Interviewer: This site is mostly beta strand, with greasy side chains lying close to charged ones, so an antibody has to cover the former without leaving the latter stranded away from water. The target is a DUF4178 domain-containing protein from Candidatus Chisholmbacteria.

Its sequence is MYQTIGETISVLGIFRETSFVPKTFHWHNRAYPIEEITSIHEVKDESIKKRRYAVLSNGNLYLLEYNRTTETWILEQIWMEG

The starting antibody Fv is VH: EVKLEESGGGLVQPGGSMKLSCAASGFSFSSYDMDWVRQSPEKGLEWVAEINGPLLSYAIHYAESVKGRFTVSRDDSKSSVYLQMNSLRAEDTGIYYCSGDPFYYWGQGTLVTVSA VL: QVVLTQSPGIMSASPGEKVTITCSASSSVKLMYWFQQKPGTSPKLWIYSTSNLFSGVPARFRGSGSGTSYSLTISRMEAEDAATYYCQQQNNKTVTFGGGTKLEIK

Predicted complex (target, then binder):
Amino acid sequence: MYQTIGETISVLGIFRETSFVPKTFHWHNRAYPIEEITSIHEVKDESIKKRRYAVLSNGNLYLLEYNRTTETWILEQIWMEG
Amino acid sequence: EVKLEESGGGLVQPGGSMKLSCAASGFSFSSYDMDWVRQSPEKGLEWVAEINGPLLSYAIHYAESVKGRFTVSRDDSKSSVYLQMNSLRAEDTGIYYCSGDPFYYWGQGTLVTVSA
Amino acid sequence: QVVLTQSPGIMSASPGEKVTITCSASSSVKLMYWFQQKPGTSPKLWIYSTSNLFSGVPARFRGSGSGTSYSLTISRMEAEDAATYYCQQQNNKTVTFGGGTKLEIK
């Protein structure tokens, strides 16, 4: 089931040509390696542009959200098996 | 706690071979990109090789200075990454670090000396 | 292929001085990373994605730049900031480091 989190995270990654590829995110002083990016969505909240990455790490799905205005990342949701 | 530990360094003659190992513990090793980075007084930090995890399809890349001479590999069942170094040269002398996530985790390094 | 040139190679600063270390890329890069290394220890990730301080890095540090020109700035030098600093770029094929800047305390 999923849980809404809303906490700030650090995201490490690289650019491949014109696109950022997140490789790892760090949350509560623990690293979460990204095994697969399952989807990328643009979200507009009034004048704020955000980009959401659905990623797999250690069997769980995480929704990472980049706020283009604040240039910060949050862990929006966690989706756990079972 | 995450730990990376390099081993296998030592003294070797030019033209010789050596295999370095890096043992990892405290994390899900198989999911991480792993890199070898060396350091010498003359050149500072110099990236050597990368072996990716599943996100980038286990791709392997080498610095131009070591292509054809060095081979990086990993054994996820042993949580280990290796660097096979052949045709060694004096300029390959340095401390060899293993690093992961990208470049967040670092071992303590193992010294390789290539000298006649 | 991307060559990173750091300047200066060595510098000294008194406590409280502003310090700026530059990193010049031979071709445009998207993000710059910075590492701190003290003698006898492994490098530490210091600044990621050009301007983000990694956890535990003092707020007096700042990273900035774009394209081919990047810098690391310390607003007020502290004795503990004496170290060698390396810039680094990563792409999907290669990783390169700058030659390093050794920062000493006066």

How should we read what follows?

Designer: All the structures and binding effects come from computation rather than measurement. Residues are numbered sequentially along each chain, and each mutant is compared with the current lead, initially the starting antibody.

Interviewer: Heavy-chain Y104, in CDR-H3, rests against target H26. Does Y104W strengthen or weaken the complex?

Designer: It is predicted to weaken it greatly. No reliable binding arrangement emerges, so I can only infer that the larger indole fits poorly here. We keep tyrosine.

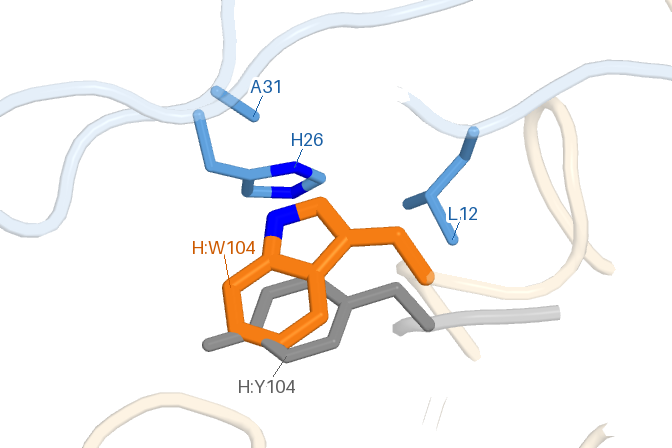
Heavy-chain Y104W near target L12, H26 and A31, with the old side chain gray, the new one orange and target residues blue. Only one of the repeated predictions is pictured each time, with dashes for its possible hydrogen bonds; the text counts only contacts that most of the models share.

Interviewer: Heavy-chain P102 touches target L12 and K23. Light-chain Y48, in the framework, contacts target S10 and L12 and hydrogen-bonds to that serine, while light-chain N92 meets target R16. I'm worried heavy-chain P102E with light-chain Y48F/N92Y might wreck binding. Should I be?

Designer: No, predicted binding improves, and this mutant becomes the current lead. The glutamate keeps proline's contacts, reaches target T24 and forms a salt bridge with target K23. The phenylalanine retains the packing without the hydrogen bond, and the new tyrosine lies against target R16. Light-chain L45 loses touch with target L12. Pairing the lysine plausibly helps, but this comparison cannot divide the credit.

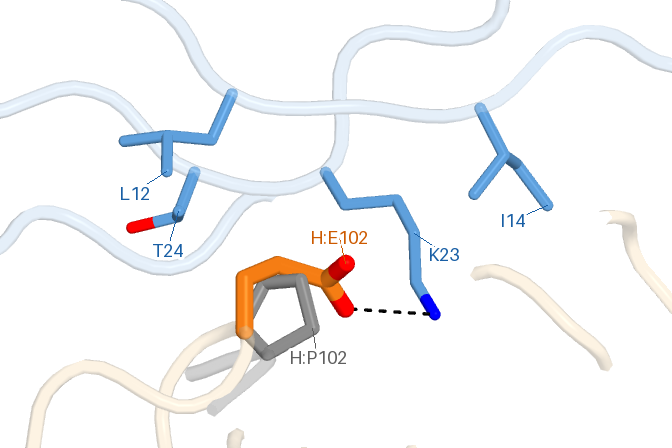
Heavy-chain P102E beside target L12, I14, K23 and T24.

Interviewer: That light-chain Y92 sits in CDR-L3 against target R16. Will the target be bound less tightly after Y92F?

Designer: No, about equally tightly in the model. Phenylalanine meets the same arginine, suggesting the hydroxyl adds little. The current lead keeps tyrosine.

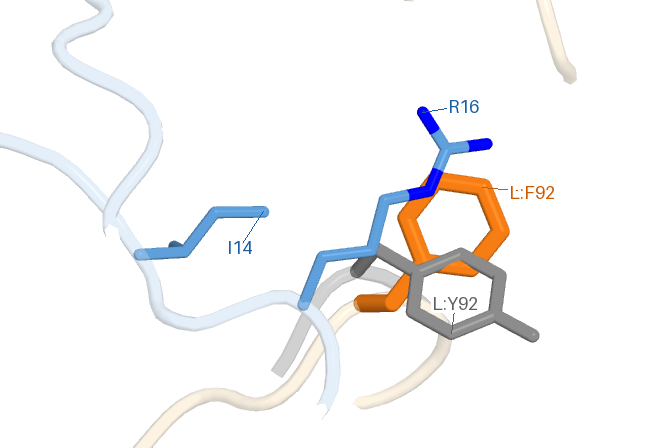
Light-chain Y92F with target I14 and R16.

Interviewer: Light-chain F48 covers target S10 and L12. Does F48M strengthen the complex or weaken it?

Designer: It is expected to weaken it. Methionine reaches both residues, and light-chain L45 regains target L12, so the contacts alone don't explain the loss. Perhaps a rigid ring covers this strand better than a flexible chain. Phenylalanine stays.

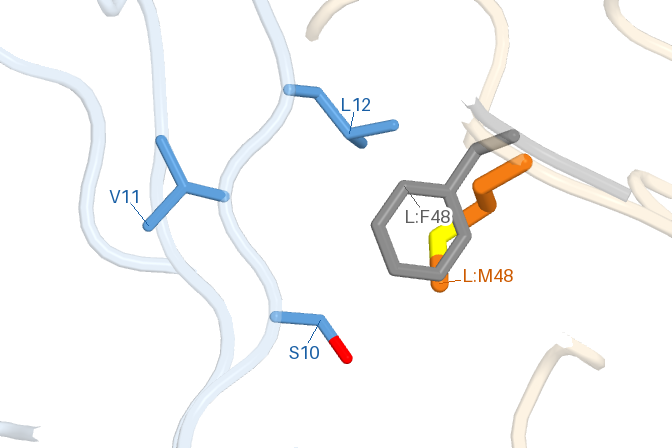
Light-chain F48M alongside target S10, V11 and L12.

Interviewer: Light-chain L31, in CDR-L1, nestles against target F15 and F20. Should I worry about L31A?

Designer: Yes, binding is predicted to worsen. Alanine still touches target F15 but no longer F20, probably leaving that aromatic patch underfilled. Elsewhere, heavy-chain Y104 and light-chain L45 pick up target L12, while heavy-chain S31 and P54 lose packing against target E35, and heavy-chain E50 loses a salt bridge to target K23. We retain leucine.

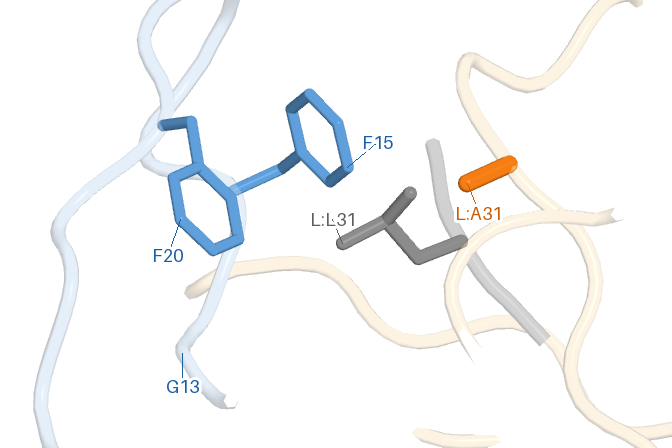
Light-chain L31A near target G13, F15 and F20.

Interviewer: Heavy-chain E102 pairs with target K23 and touches target L12 and T24. Will E102K loosen the hold?

Designer: Yes, the predicted hold is far looser, with no dependable placement of the antibody. The likely reason is that a positive charge now faces the target's lysine, replacing attraction with repulsion. Glutamate remains.

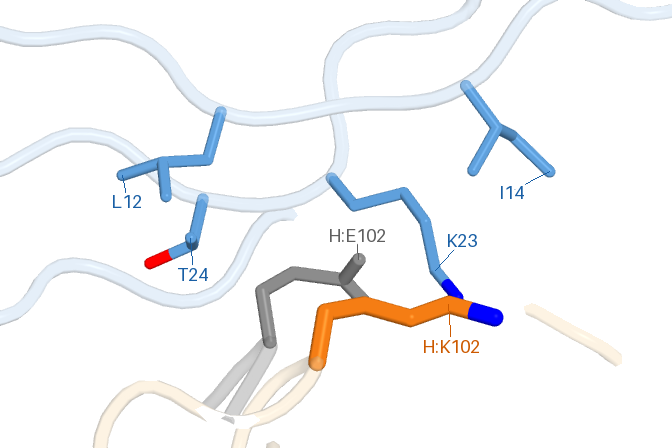
Heavy-chain E102K laid onto the earlier design's pose, with target L12, I14, K23 and T24.

Interviewer: Light-chain S55, in CDR-L2, only grazes target N29. Is the complex stronger or weaker with S55A?

Designer: Neither, by the prediction. Alanine grazes the same loop residue, so the hydroxyl seems dispensable in this lead. Light-chain L45 gains target L12 and the heavy-chain E50 salt bridge drops out, without net effect. Serine stays.

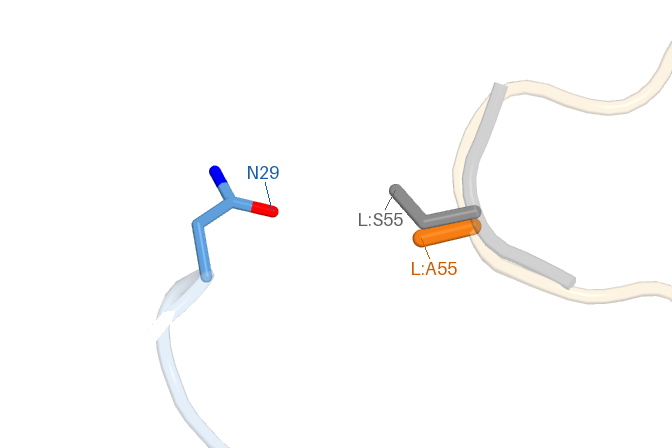
Light-chain S55A next to target N29.

Interviewer: Heavy-chain S31, in CDR-H1, lies against target P33 and E35 and hydrogen-bonds to the glutamate. Could S31R spoil binding?

Designer: No, it seems to leave predicted binding alone. Arginine keeps both contacts and makes a salt bridge with target E35. That pairing may only repay the cost of ordering and partly dehydrating a long side chain. We keep serine.

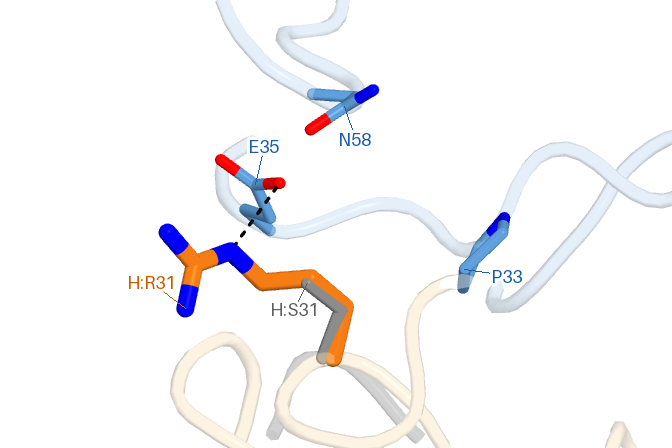
Heavy-chain S31R with target P33, E35 and N58.

Interviewer: Light-chain Q90, in CDR-L3, touches target I14. Will the target be held less tightly after Q90W?

Designer: Yes, much less tightly in the model, which finds no convincing complex. A hydrophobic neighbor doesn't guarantee room for tryptophan, and crowding is my guess. Glutamine is retained.

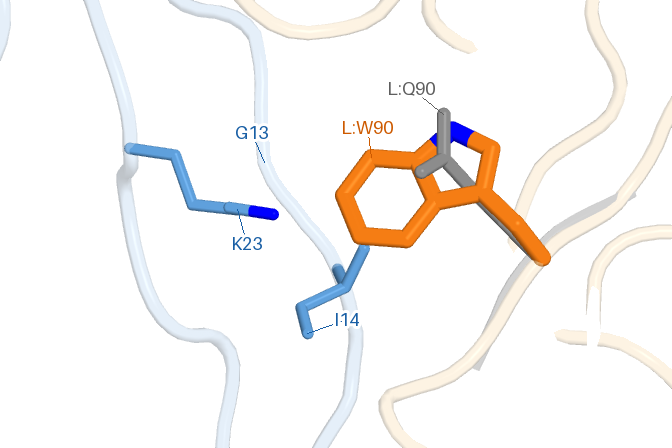
Light-chain Q90W superimposed on the earlier design's pose, near target G13, I14 and K23.

Interviewer: On the heavy chain, S31 contacts target P33 and E35, Y32 rests on target A31 and P33, and E50 pairs with target K23. Does S31V/Y32W/E50K strengthen or weaken the complex?

Designer: It is computed to weaken it severely, leaving no trustworthy pose. Valine cannot make serine's hydrogen bond, tryptophan adds bulk, and lysine brings like charge toward target K23. Any of these could be responsible, and none is carried forward.

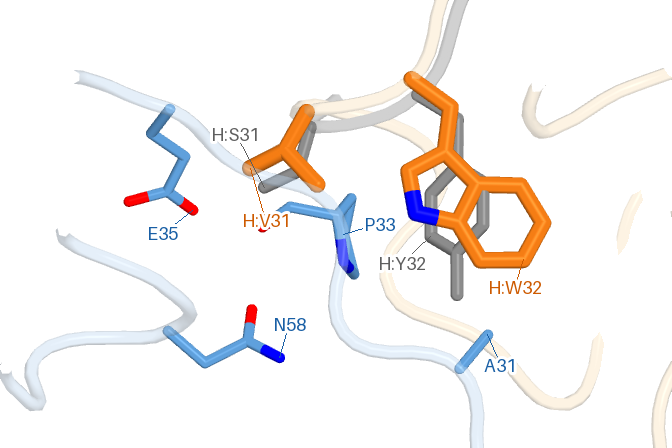
Heavy-chain S31V/Y32W laid onto the earlier design's pose, with target A31, P33, E35 and N58.

Interviewer: Light-chain F48 sits on target S10 and L12, and F48Y would restore the starting residue. Should that worry me?

Designer: Yes, predicted binding falls sharply, and no pose is reliable. That is surprising, since tyrosine hydrogen-bonded to target S10 in the starting antibody. Perhaps the other mutations leave the hydroxyl poorly accommodated, but the contacts don't settle it. The result supports keeping phenylalanine in this background.

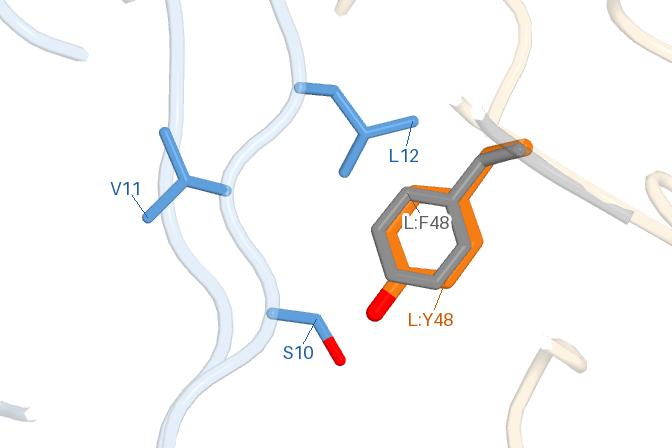
Light-chain F48Y placed on the earlier design's pose, beside target S10, V11 and L12.

Interviewer: Light-chain Y33, in CDR-L1, hydrogen-bonds to the backbone of target G13. Will the target be bound less tightly after Y33V?

Designer: No, more tightly according to the prediction, and this becomes the current lead. Valine makes no persistent target contact, and the heavy-chain E50 salt bridge also disappears, so the contacts don't explain the gain. Removing a bulky ring may let neighboring residues settle better.

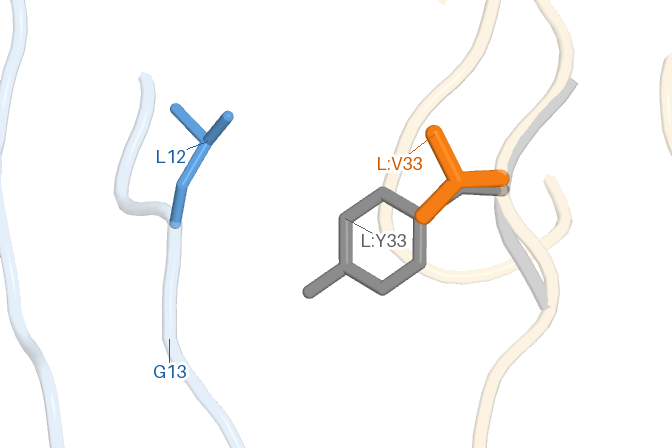
Light-chain Y33V near target L12 and G13.

Interviewer: In this lead, heavy-chain L56 touches target K23, heavy-chain D101 hydrogen-bonds to target T24 and H26, and light-chain S55 hydrogen-bonds to target N29. Do heavy-chain L56I/D101A and light-chain S55R together strengthen or weaken the complex?

Designer: They are predicted to weaken it. The isoleucine and alanine only brush the target, and the arginine finds no lasting partner. Heavy-chain Y105 gains a hydrogen bond to the backbone of target A31, and light-chain L45 meets target L12, but these apparently don't compensate. I suspect the loss of aspartate's hydrogen bonds, though it isn't tested alone. The current lead stands.

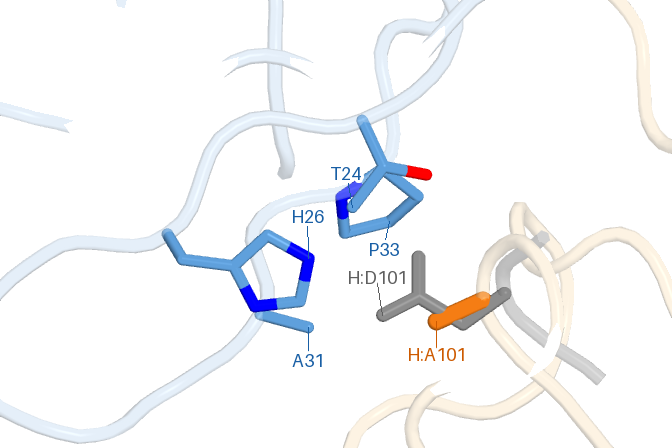
Heavy-chain D101A with target T24, H26, A31 and P33.

Interviewer: Heavy-chain Y105, in CDR-H3, leans on target A31. I'm worried Y105W might damage binding. Should I be?

Designer: No, it should enhance predicted binding, and it joins the current lead. Tryptophan rests on the same alanine, whose small side chain may leave room for a broader ring. Heavy-chain Y32 also regains a hydrogen bond to that alanine's backbone, and heavy-chain E50 again pairs with target K23, so some benefit may be indirect.

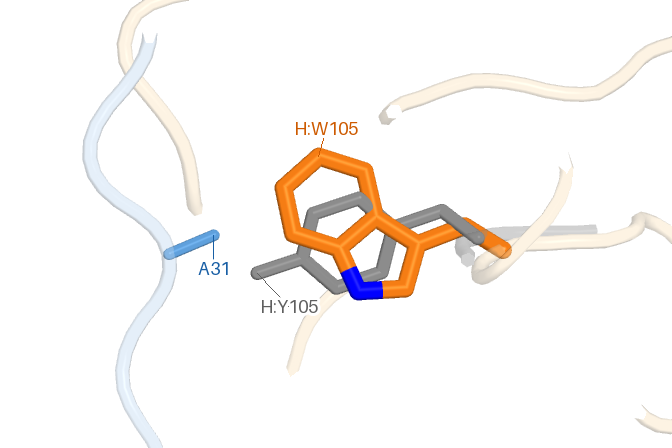
Heavy-chain Y105W against target A31.

Interviewer: Heavy-chain S31 hydrogen-bonds to target E35, heavy-chain E102 pairs with target K23, and heavy-chain Y104 touches target H26. Will S31G/E102Q/Y104E leave the target less tightly bound?

Designer: Yes, far less tightly in the model, with no credible docking arrangement. A hydroxyl, a negative charge and an aromatic ring each leave their partners at once, so I can't single out a cause. All three mutations are dropped.

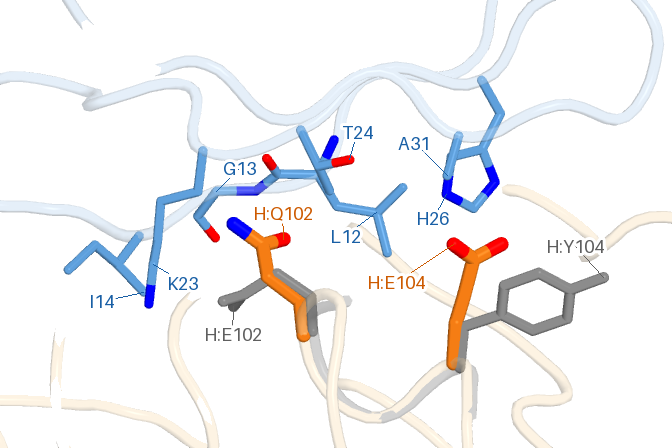
Heavy-chain E102Q/Y104E laid onto the earlier design's pose, with target L12, G13, I14, K23, T24, H26 and A31.

Interviewer: Heavy-chain Y32 rests on target P33 and hydrogen-bonds to the backbone of target A31. Does Y32F strengthen or weaken the complex?

Designer: It is predicted to do neither. Phenylalanine touches both residues without the hydrogen bond, and the heavy-chain E50 salt bridge lapses. The ring probably matters more than its hydroxyl. Tyrosine stays.

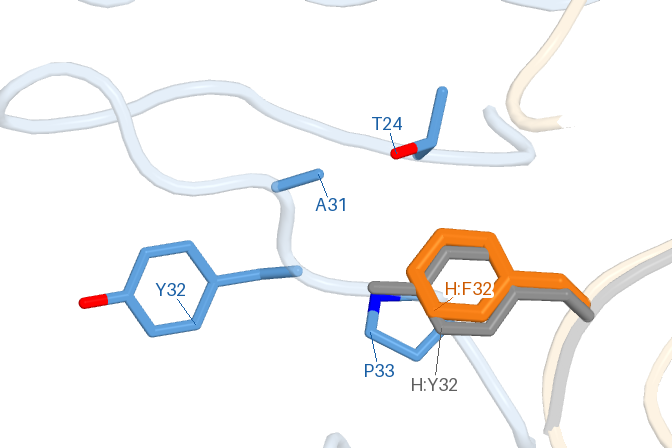
Heavy-chain Y32F among target T24, A31, Y32 and P33.

Interviewer: Which design comes out best overall?

Designer: The one carrying heavy-chain P102E/Y105W and light-chain Y33V/Y48F/N92Y. It is predicted to bind far better than the starting antibody, with a confidently modelled interface.

Its sequence is VH: EVKLEESGGGLVQPGGSMKLSCAASGFSFSSYDMDWVRQSPEKGLEWVAEINGPLLSYAIHYAESVKGRFTVSRDDSKSSVYLQMNSLRAEDTGIYYCSGDEFYWWGQGTLVTVSA VL: QVVLTQSPGIMSASPGEKVTITCSASSSVKLMVWFQQKPGTSPKLWIFSTSNLFSGVPARFRGSGSGTSYSLTISRMEAEDAATYYCQQQNYKTVTFGGGTKLEIK

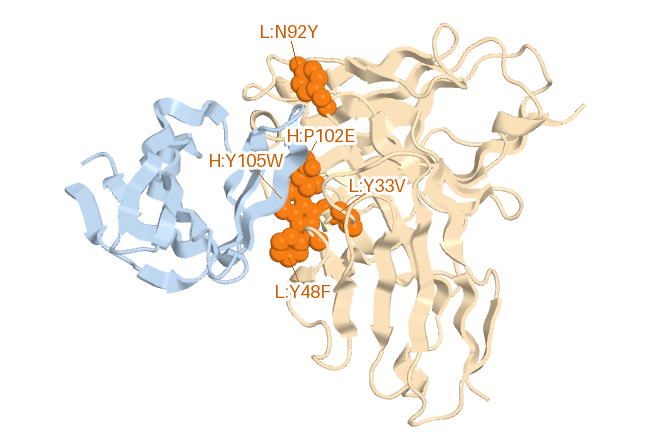
The whole final complex, with the target pale blue, the binder pale orange and side chains that differ from the start as orange spheres.

Interviewer: So what does this target want from a binder?

Designer: The predictions favor acidic side chains around target K23, supplied by heavy-chain E102, D33 and, less consistently, E50. Beside them, heavy-chain D101 hydrogen-bonds to target T24 and H26. Heavy-chain L55, never varied, covers target K23 and I34 through I37, joining backbones with target E35.

Around that center they favor fitted hydrophobic groups: light-chain F48 on target S10 and L12, light-chain L31 on target F15 and F20, and heavy-chain W105 on target A31. Tyrosine and phenylalanine serve about equally at heavy-chain 32 and light-chain 92, and valine outperforms tyrosine at light-chain 33.

They disfavor lysine at heavy-chain 102, tryptophan at heavy-chain 104 or light-chain 90, alanine at light-chain 31, and methionine or a restored tyrosine at light-chain 48. An extra salt bridge or hydrogen bond does not by itself promise tighter predicted binding, so the side chain has to fit its surroundings too.